Variants of an antibody Fv against a Bacteroidaceae N-acetyltransferase

The target was an N-acetyltransferase from Bacteroidaceae: MNPKVLKSNNNYPFKNFSGTVWYVAMGDGDISGFMPLKRNNTGFHIDNYYISDDDPSVIDSLLDSLTEAMNNGKFSLTALVHKRHVRDFRRNHFNTTIELSEYDMMQYAPVGYE

The starting Fv, numbered sequentially along each chain, was: VH: QVQLQESGPGLVKPSETLSLTCTVSGFSVSSYDWHWVRQAPGKGLEWLGVILRNGITYYNTPFTSRLTISVDTSKNQFSLKLSSVTAADTAVYYCARLKGGALDHWGQGTLVTVSS VL: EIVLTQSPDFQSVTPKEKVTITCRASQSIDGYLHWYQQKPDQSPKLLIKHAKTLQSGIPSRFSGSGSGTDFTLTINSLEAEDAATYYCQQFDTYPWTFGQGTKLEIK

Structure prediction before any mutation:
């Protein structure tokens, strides 16, 4: 796993046994959400995330950290996103690529500096 | 560090087009969504519209026929045009960046007066 | 369009006291509400994101609460520099809208 992806402001990435990087949001001493990143040939993928109480501030906090890391490393990021969170991911510049019944497949393309 | 600076004429005649530019420093204009908000003297904030980084625009209902927001990537700027202005369009105009779901950075604002 | 109604429109307050400002939405906006502070002749400044989350660099005496239609901004120990106009803003549905503002002055 690229070390550059392991750290964020109030979100603290963890590495598990498979080398998967986890972005974790903390609130009041407890985990308020997490997004595991799986590396693939083209970038990273999220398919197993958790947001306590569907709190959009937790989503925005995690995605702000994640998208910044993707920009720095010039990686794309795909996610399997529950329908109720699609608007929050879209607000963070993910775009739907495939609509499914309970989820959307969404993609974030990295941006750079001029 | 992000800096936003509004520029344009401070005085516009009725029925003409108000044209403002926001110059972005510190980041590419292509990296974020960009908003315009105005405030008539002594009044509250009024959201005008947004241009998303994919080029899609949304405008506040009263302005849909008169407002155009656009981006010039070569100059790292985004712009507002408001046609057919009246005295009711006299206001301070702010440009603002959307990050993390909120308007986290605002320009200093520029007063535009609509007067004969 | 979603209308945000703030209360009060104006309040004259004593330093060190607790101040509560409310914002009511005309329909549920869940937690999709921000609070901004605007001092005279200055640009608005983001205070609270998503109803409850304090923006970086904002003093801890500010807090936000609520969801659905009823939201509250609280200043737990007012400082002289907190004299300003405060706006709530919804981002649930386009067009985005602001409340009419609440002006705080120091006695």
């Amino acid at each position: 796993m690229n070390p550059k992806v392991l750290k964020s402001n109030n979100n603290y990435p963890f590495k598990n046994f498979s080398g998967t990087v986890w972005y974790v949001a903390m609130g009041d001493g407890d985990i308020s959400g997490f997004m595991p990143l799986k590396r693939n040939n083209t970038g990273f993928h999220i398919d197993n995330y958790y947001i306590s109480d569907d709190d959009p501030s937790v989503i925005d906090s995690l995605l702000d950290s994640l998208t910044e890391a993707m920009n720095n490393g010039k990686f794309s990021l795909t996610a399997l996103v529950h329908k109720r969170h699609v608007r929050d991911f879209r607000r963070n510049h993910f775009n739907t690529t495939i609509e499914l019944s309970e989820y959307d497949m969404m993609q974030y393309a990295p941006v750079g500096y001029e | 560090q992000v800096q936003l600076q509004e520029s344009g004429p401070g005085l516009v005649k009725p029925s003409e087009t108000l044209s403002l530019t926001c110059t972005v420093s510190g980041f590419s204009v292509s990296s974020y969504d960009w908003h315009w908000v105005r405030q008539a003297p002594g009044k509250g904030l009024e959201w005008l519209g947004v241009i998303l980084r994919n080029g899609i625009t949304y405008y506040n209902t009263p302005f849909t026929s008169r407002l155009t927001i656009s981006v010039d990537t070569s100059k790292n700027q985004f712009s507002l045009k408001l046609s057919s202005v009246t005295a009711a369009d006299t206001a301070v105009y702010y440009c603002a960046r959307l990050k993390g779901g909120a308007l986290d950075h605002w320009g200093q604002g520029t007063l535009v007066t609509v007067s004969s | 369009e979603i209308v945000l109604t703030q209360s009060p429109d104006f309040q004259s307050v004593t330093p060190k006291e607790k101040v509560t400002i409310t914002c009511r939405a005309s329909q549920s906006i869940d937690g999709y509400l921000h609070w901004y502070q605007q001092k005279p002749d200055q640009s608005p400044k983001l205070l609270i994101k998503h109803a409850k989350t304090l923006q970086s660099g904002i003093p801890s005496r500010f807090s936000g609460s609520g969801s659905g239609t009823d939201f509250t901004l609280t200043i737990n120990s007012l400082e002289a520099e907190d004299a300003a106009t405060y706006y709530c803003q919804q981002f649930d549905t386009y067009p985005w809208t602001f409340g009419q503002g609440t002006k705080l002055e120091i006695k």

All structures and outcomes here were computed by prediction, and none was measured in an assay.

Under light p.Phe91Glu, predicted affinity for the target went down. The CDR-L3 phenylalanine had rested against target Arg91. Glutamate might seem a natural partner for arginine, but the variant could not be placed reliably, so there was no evidence that a salt bridge replaced the packing.

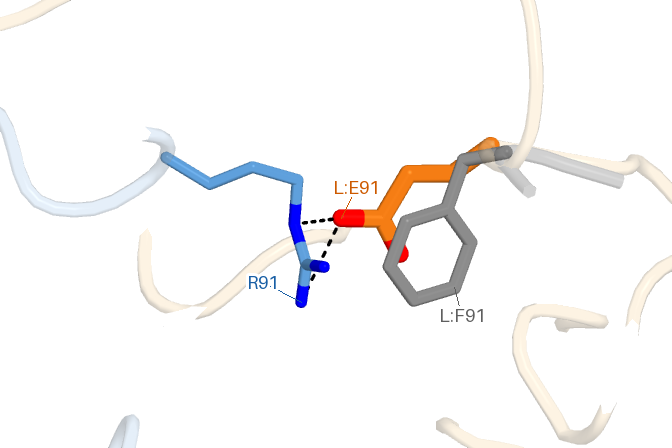
Light p.Phe91Glu beside target Arg91, with the old side chain gray, the new one orange and target residues blue. Each close-up shows one of several predicted models, with close polar atoms joined by dashes; some don't hold up in repeat predictions, and the text doesn't count them.

Heavy p.Gly101Glu + light p.Tyr32Asp appeared to impair predicted binding severely. Light Tyr32 had packed against target Pro56 and Arg87 and hydrogen-bonded to Asp88, while heavy Gly101 grazed target Asp60 and Arg91. No dependable pose emerged. Each replacement put an acid near a target aspartate, so repulsion was plausible, but neither could be blamed alone.

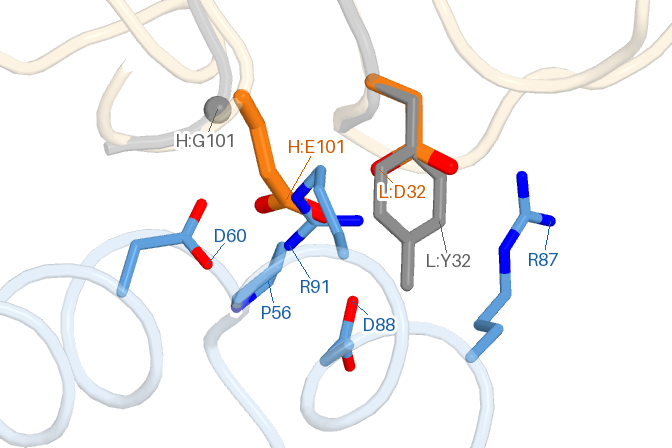
Light p.Tyr32Asp + heavy p.Gly101Glu laid onto the incumbent's pose, with target Pro56, Asp60, Arg87, Asp88 and Arg91.

The next replacement was light p.Asp92Gln, and the outcome was a decline in predicted binding. The aspartate had held target Arg87 through a salt bridge and a backbone hydrogen bond. The variant's pose was uncertain, but losing the negative charge was the likely cost.

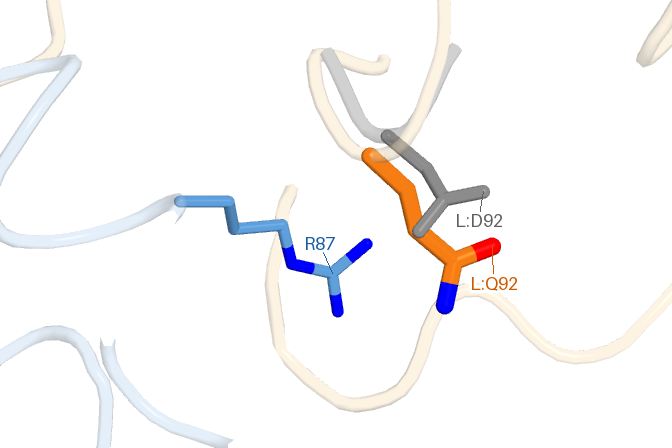
Light p.Asp92Gln beside target Arg87.

The binder bearing light p.His50Asn was predicted to engage the target less tightly than the incumbent. This CDR-L2 histidine had lain against target Pro56, Ser57 and Asp60, hydrogen-bonding to the last. A small polar amide may have covered that helical surface poorly, though there was no reliable pose to confirm it.

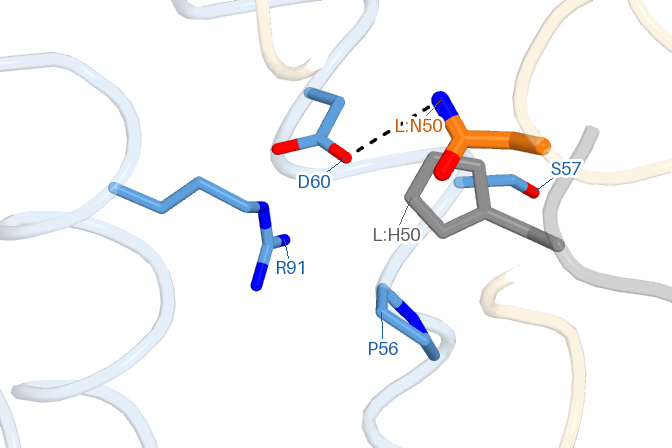
Light p.His50Asn with target Pro56, Ser57, Asp60 and Arg91.

Introducing heavy p.Ser28Lys + heavy p.Gly101Tyr sharply decreased predicted affinity. The serine had only brushed target Gly112 and Glu114, as the glycine had target Asp60 and Arg91. The complex could not be modelled with confidence. A bulky ring may have crowded CDR-H3, but the lysine's effect could not be separated out.

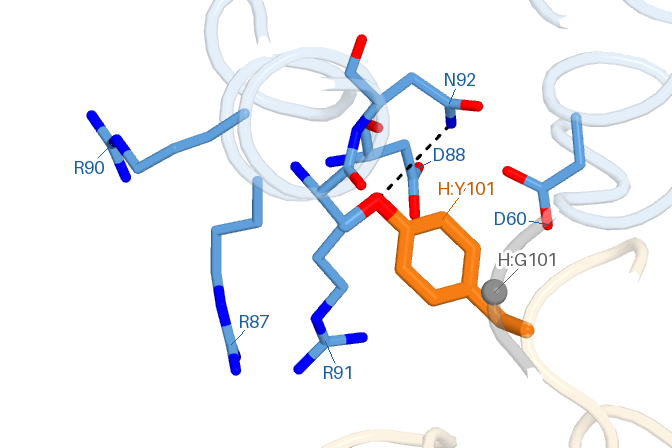
Heavy p.Gly101Tyr with target Asp60, Arg87, Asp88, Arg90, Arg91 and Asn92.

With heavy p.Gly101Ser + light p.Tyr94Phe, predicted recognition continued essentially unaltered. The serine hydrogen-bonded to target Asp60, and light Tyr32 gained packing against target Arg91, while neither ring at light 94 made a lasting contact. A small residue thus seemed to fit at heavy 101, but the starting design remained the incumbent.

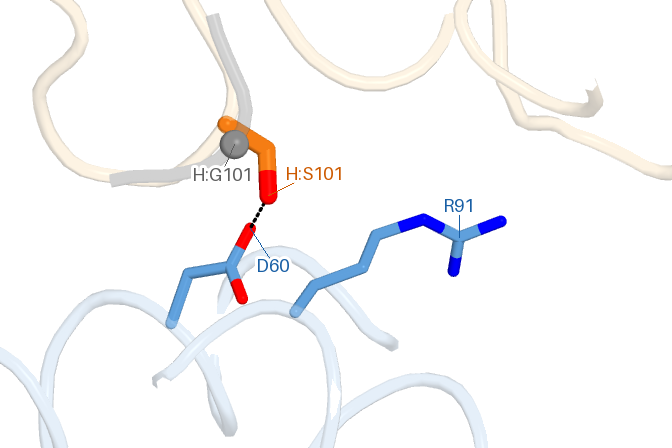
Heavy p.Gly101Ser with target Asp60 and Arg91.

Under heavy p.Tyr32Arg, predicted affinity went up greatly. The CDR-H1 tyrosine had no consistent partner, whereas arginine formed salt bridges with target Asp64 and Glu68, one helical turn apart. Pairing a long cation with both acids probably drove the gain. Heavy Phe27 also settled against target Glu68, the heavy Gly100 backbone hydrogen-bonded to target Asp64, and light Tyr32 met target Arg91. This variant became the incumbent.

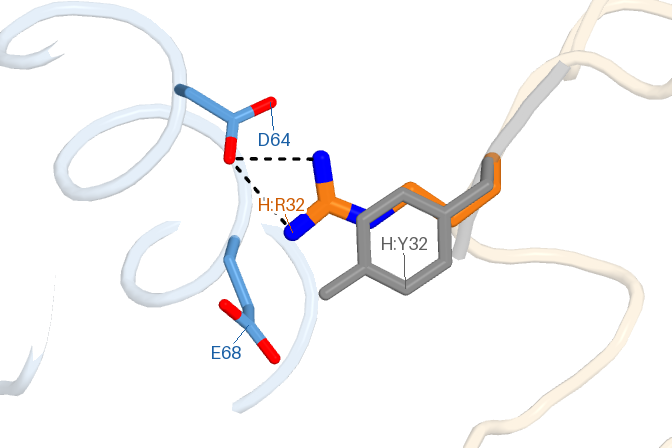
Heavy p.Tyr32Arg with target Asp64 and Glu68, the old binder laid onto the new pose.

Heavy p.Arg32Tyr + heavy p.Gly101Ser appeared to impair modelled binding. The arginine's salt bridges disappeared, as did the contacts of heavy Phe27, Leu52 and Gly100 with target Glu68, His93 and Asp64, respectively. Serine again bonded to target Asp60 and had been tolerated earlier, which pointed to the reversion as the cause.

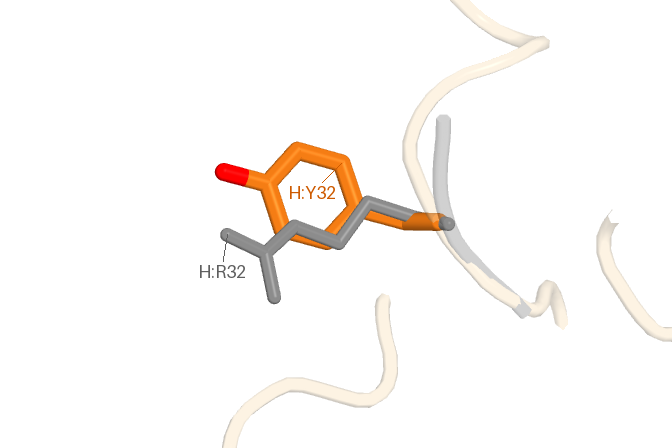
Heavy p.Arg32Tyr, the old binder laid onto the new pose, with no target residue near enough to draw.

The following round made heavy p.Ser31Asn, and the predicted outcome was an improvement. Serine had scarcely reached target Asn71. Asparagine made a backbone hydrogen bond with it, packed against target Asn71 and Pro110, and bonded to the backbone of target Val111. The longer polar residue apparently outweighed the loss of packing between heavy Arg53 and that valine, and it was carried forward.

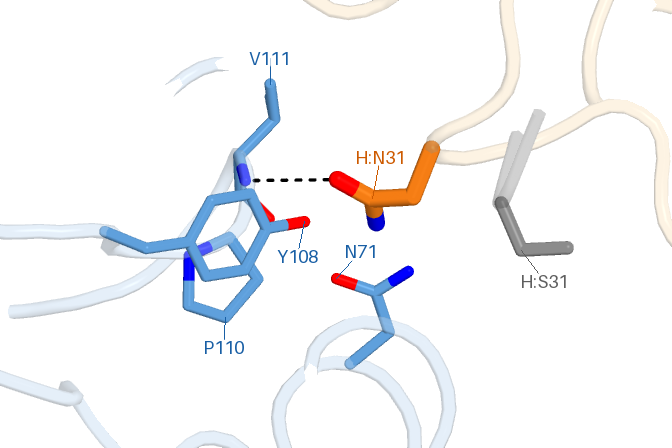
Heavy p.Ser31Asn with target Asn71, Tyr108, Pro110 and Val111.

The binder bearing heavy p.Phe27Asn + heavy p.Gly100Ala was predicted to engage the target more tightly, and became the incumbent. Alanine kept the backbone bond to target Asp64 and added packing against target Asp60 and Asp64, while heavy 27 gave up its contact with target Glu68. Heavy Arg53 regained target Val111 as heavy Asn31 let go of target Pro110 and Val111. A methyl group filling space against the helix was an attractive explanation, but neither replacement was tried alone.

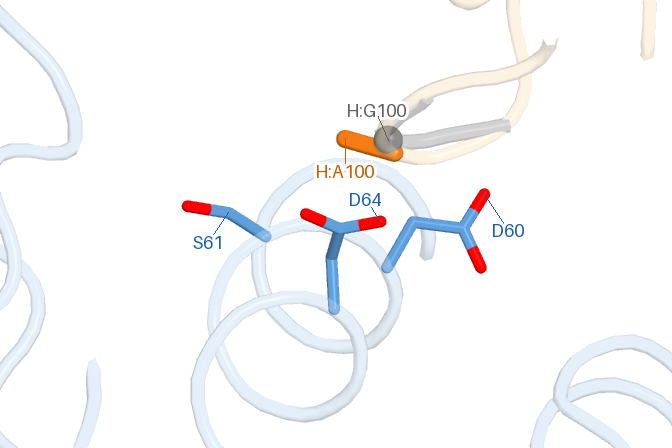
Heavy p.Gly100Ala with target Asp60, Ser61 and Asp64.

Introducing heavy p.Ser30Ile left predicted affinity about the same. Both residues merely skimmed target Val111, so the larger hydrophobic side chain apparently found little to bury. It was not kept.

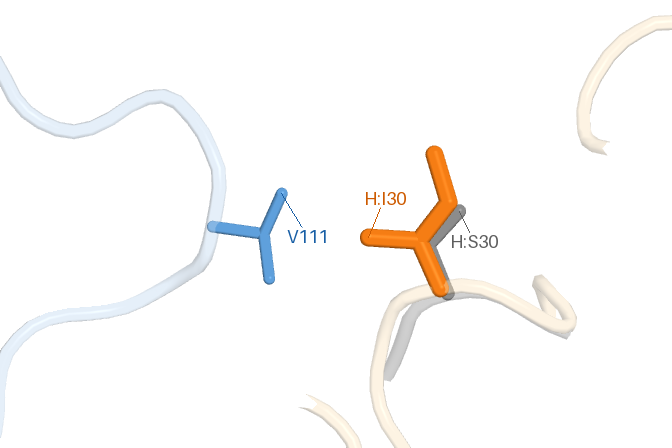
Heavy p.Ser30Ile beside target Val111.

With light p.Asp92Glu, computed recognition continued much as before, and the incumbent stayed. Glutamate lost the backbone bond to target Arg87 but preserved the salt bridge, and light Tyr32 gained a hydrogen bond to the same arginine. Set beside the glutamine result, this suggested that charge mattered more than length.

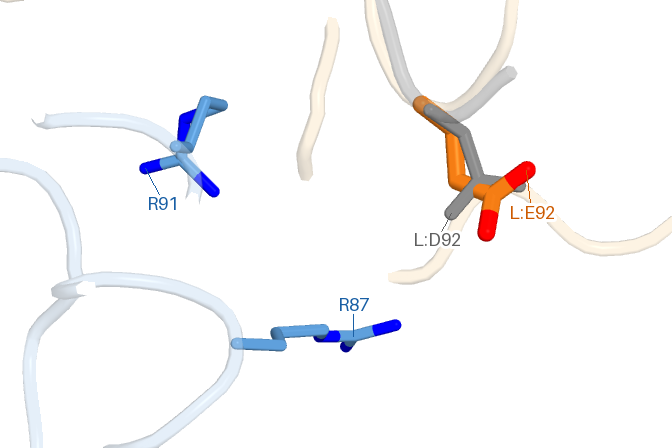
Light p.Asp92Glu with target Arg87 and Arg91.

Under heavy p.Arg32Tyr alone, predicted affinity went down steeply. Salt bridges to target Asp64 and Glu68 gave way to a glancing contact with the glutamate. Heavy Ala100 lost its backbone bond to target Asp64, and both it and light His50 stopped packing against target Asp60. Heavy Lys99 picked up packing with target Asp64 and a salt bridge to Glu68, but evidently could not substitute for the arginine.

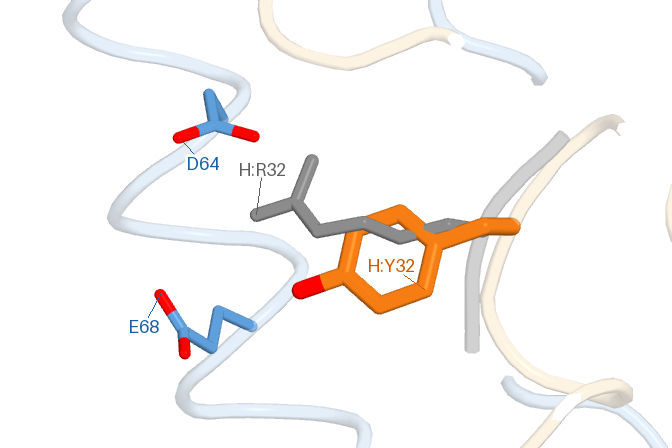
Heavy p.Arg32Tyr with target Asp64 and Glu68.

Heavy p.Asp33Leu appeared to impair predicted binding greatly. The aspartate had hydrogen-bonded to target His93, which a leucine side chain cannot do. With no trustworthy pose for the variant, any wider consequences remained unclear.

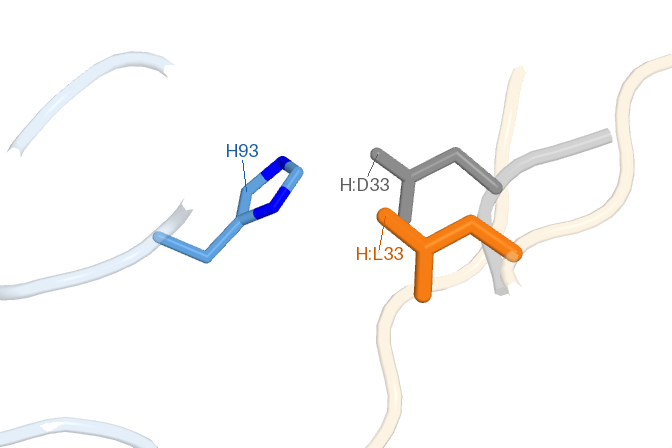
Heavy p.Asp33Leu beside target His93.

The same position then received heavy p.Asp33Tyr, and the outcome was a large predicted decline. Tyrosine both hydrogen-bonded to target His93 and packed against it, so a bond alone was not enough. Heavy Arg53, however, lost its hold on target His93 and Val111 and bonded to target Thr67 instead. Both results at heavy 33 suggested that a small acid helped organize this corner, perhaps by positioning that arginine.

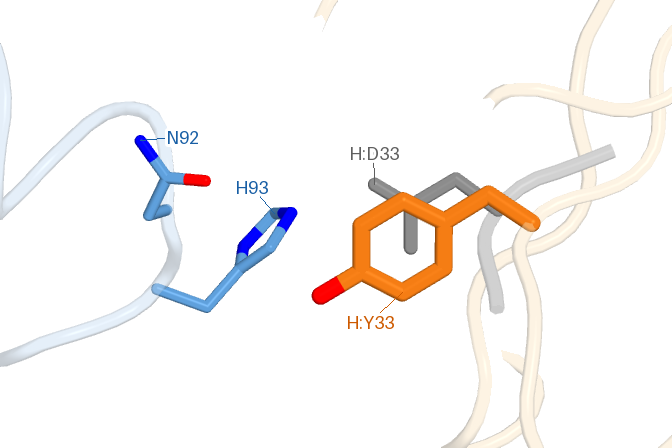
Heavy p.Asp33Tyr with target Asn92 and His93.

The binder bearing light p.Tyr32Leu + light p.Phe91Asn was predicted to engage the target about as tightly as the incumbent, which was retained. Leucine still packed against target Pro56 and Arg91 but lost Arg87 and Asp88. Asparagine hardly reached target Arg91, and heavy Ala100 lost its packing with target Asp60. The contacts did not explain why these losses cost so little.

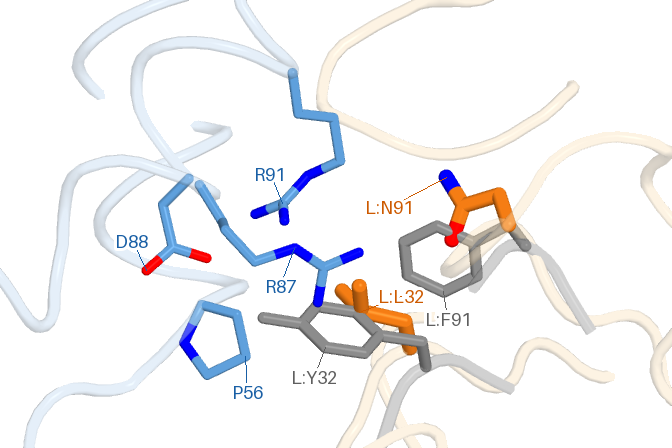
Light p.Tyr32Leu + light p.Phe91Asn with target Pro56, Arg87, Asp88 and Arg91.

Introducing light p.His50Val left predicted affinity essentially unchanged, and it was not adopted. Valine kept the packing against target Pro56 and Ser57 while giving up Asp60. Since asparagine had fared worse here, albeit in an earlier background, packing seemed more important than the hydrogen bond.

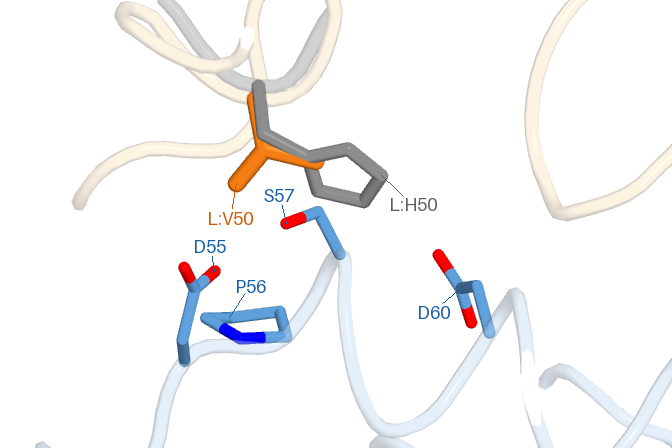
Light p.His50Val with target Asp55, Pro56, Ser57 and Asp60.

The best design overall carried p.Phe27Asn + p.Ser31Asn + p.Tyr32Arg + p.Gly100Ala, all in the heavy chain. It ranked far above the start in predicted binding, with a confidently modelled interface. Its sequence was: VH: QVQLQESGPGLVKPSETLSLTCTVSGNSVSNRDWHWVRQAPGKGLEWLGVILRNGITYYNTPFTSRLTISVDTSKNQFSLKLSSVTAADTAVYYCARLKAGALDHWGQGTLVTVSS VL: EIVLTQSPDFQSVTPKEKVTITCRASQSIDGYLHWYQQKPDQSPKLLIKHAKTLQSGIPSRFSGSGSGTDFTLTINSLEAEDAATYYCQQFDTYPWTFGQGTKLEIK

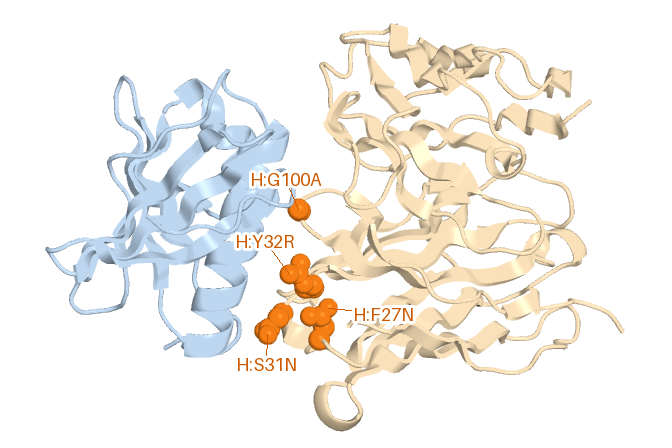
The whole final complex, with the target pale blue, the binder pale orange and side chains that differ from the start as orange spheres.

Against this target, the predictions favored above all an arginine at heavy 32, pairing with target Asp64 and Glu68 while heavy Lys99 also bridged to that aspartate. Along the same helix they favored asparagine at heavy 31 against target Asn71, and alanine at heavy 100, tested only together with heavy Asn27. Target His93 was best served by aspartate at heavy 33, with heavy Leu52 and Arg53 packed alongside. In the light chain, the predictions preferred an acid of either length at 92 for target Arg87, and side chains able to pack around target Pro56: histidine or valine at light 50, and tyrosine or, in the pair tested, leucine at light 32.

They disfavored tyrosine at heavy 32, leucine or tyrosine at heavy 33, asparagine at light 50, glutamate at light 91 and glutamine at light 92. On the weaker evidence of paired replacements, they also argued for keeping heavy 101 small and avoiding aspartate at light 32.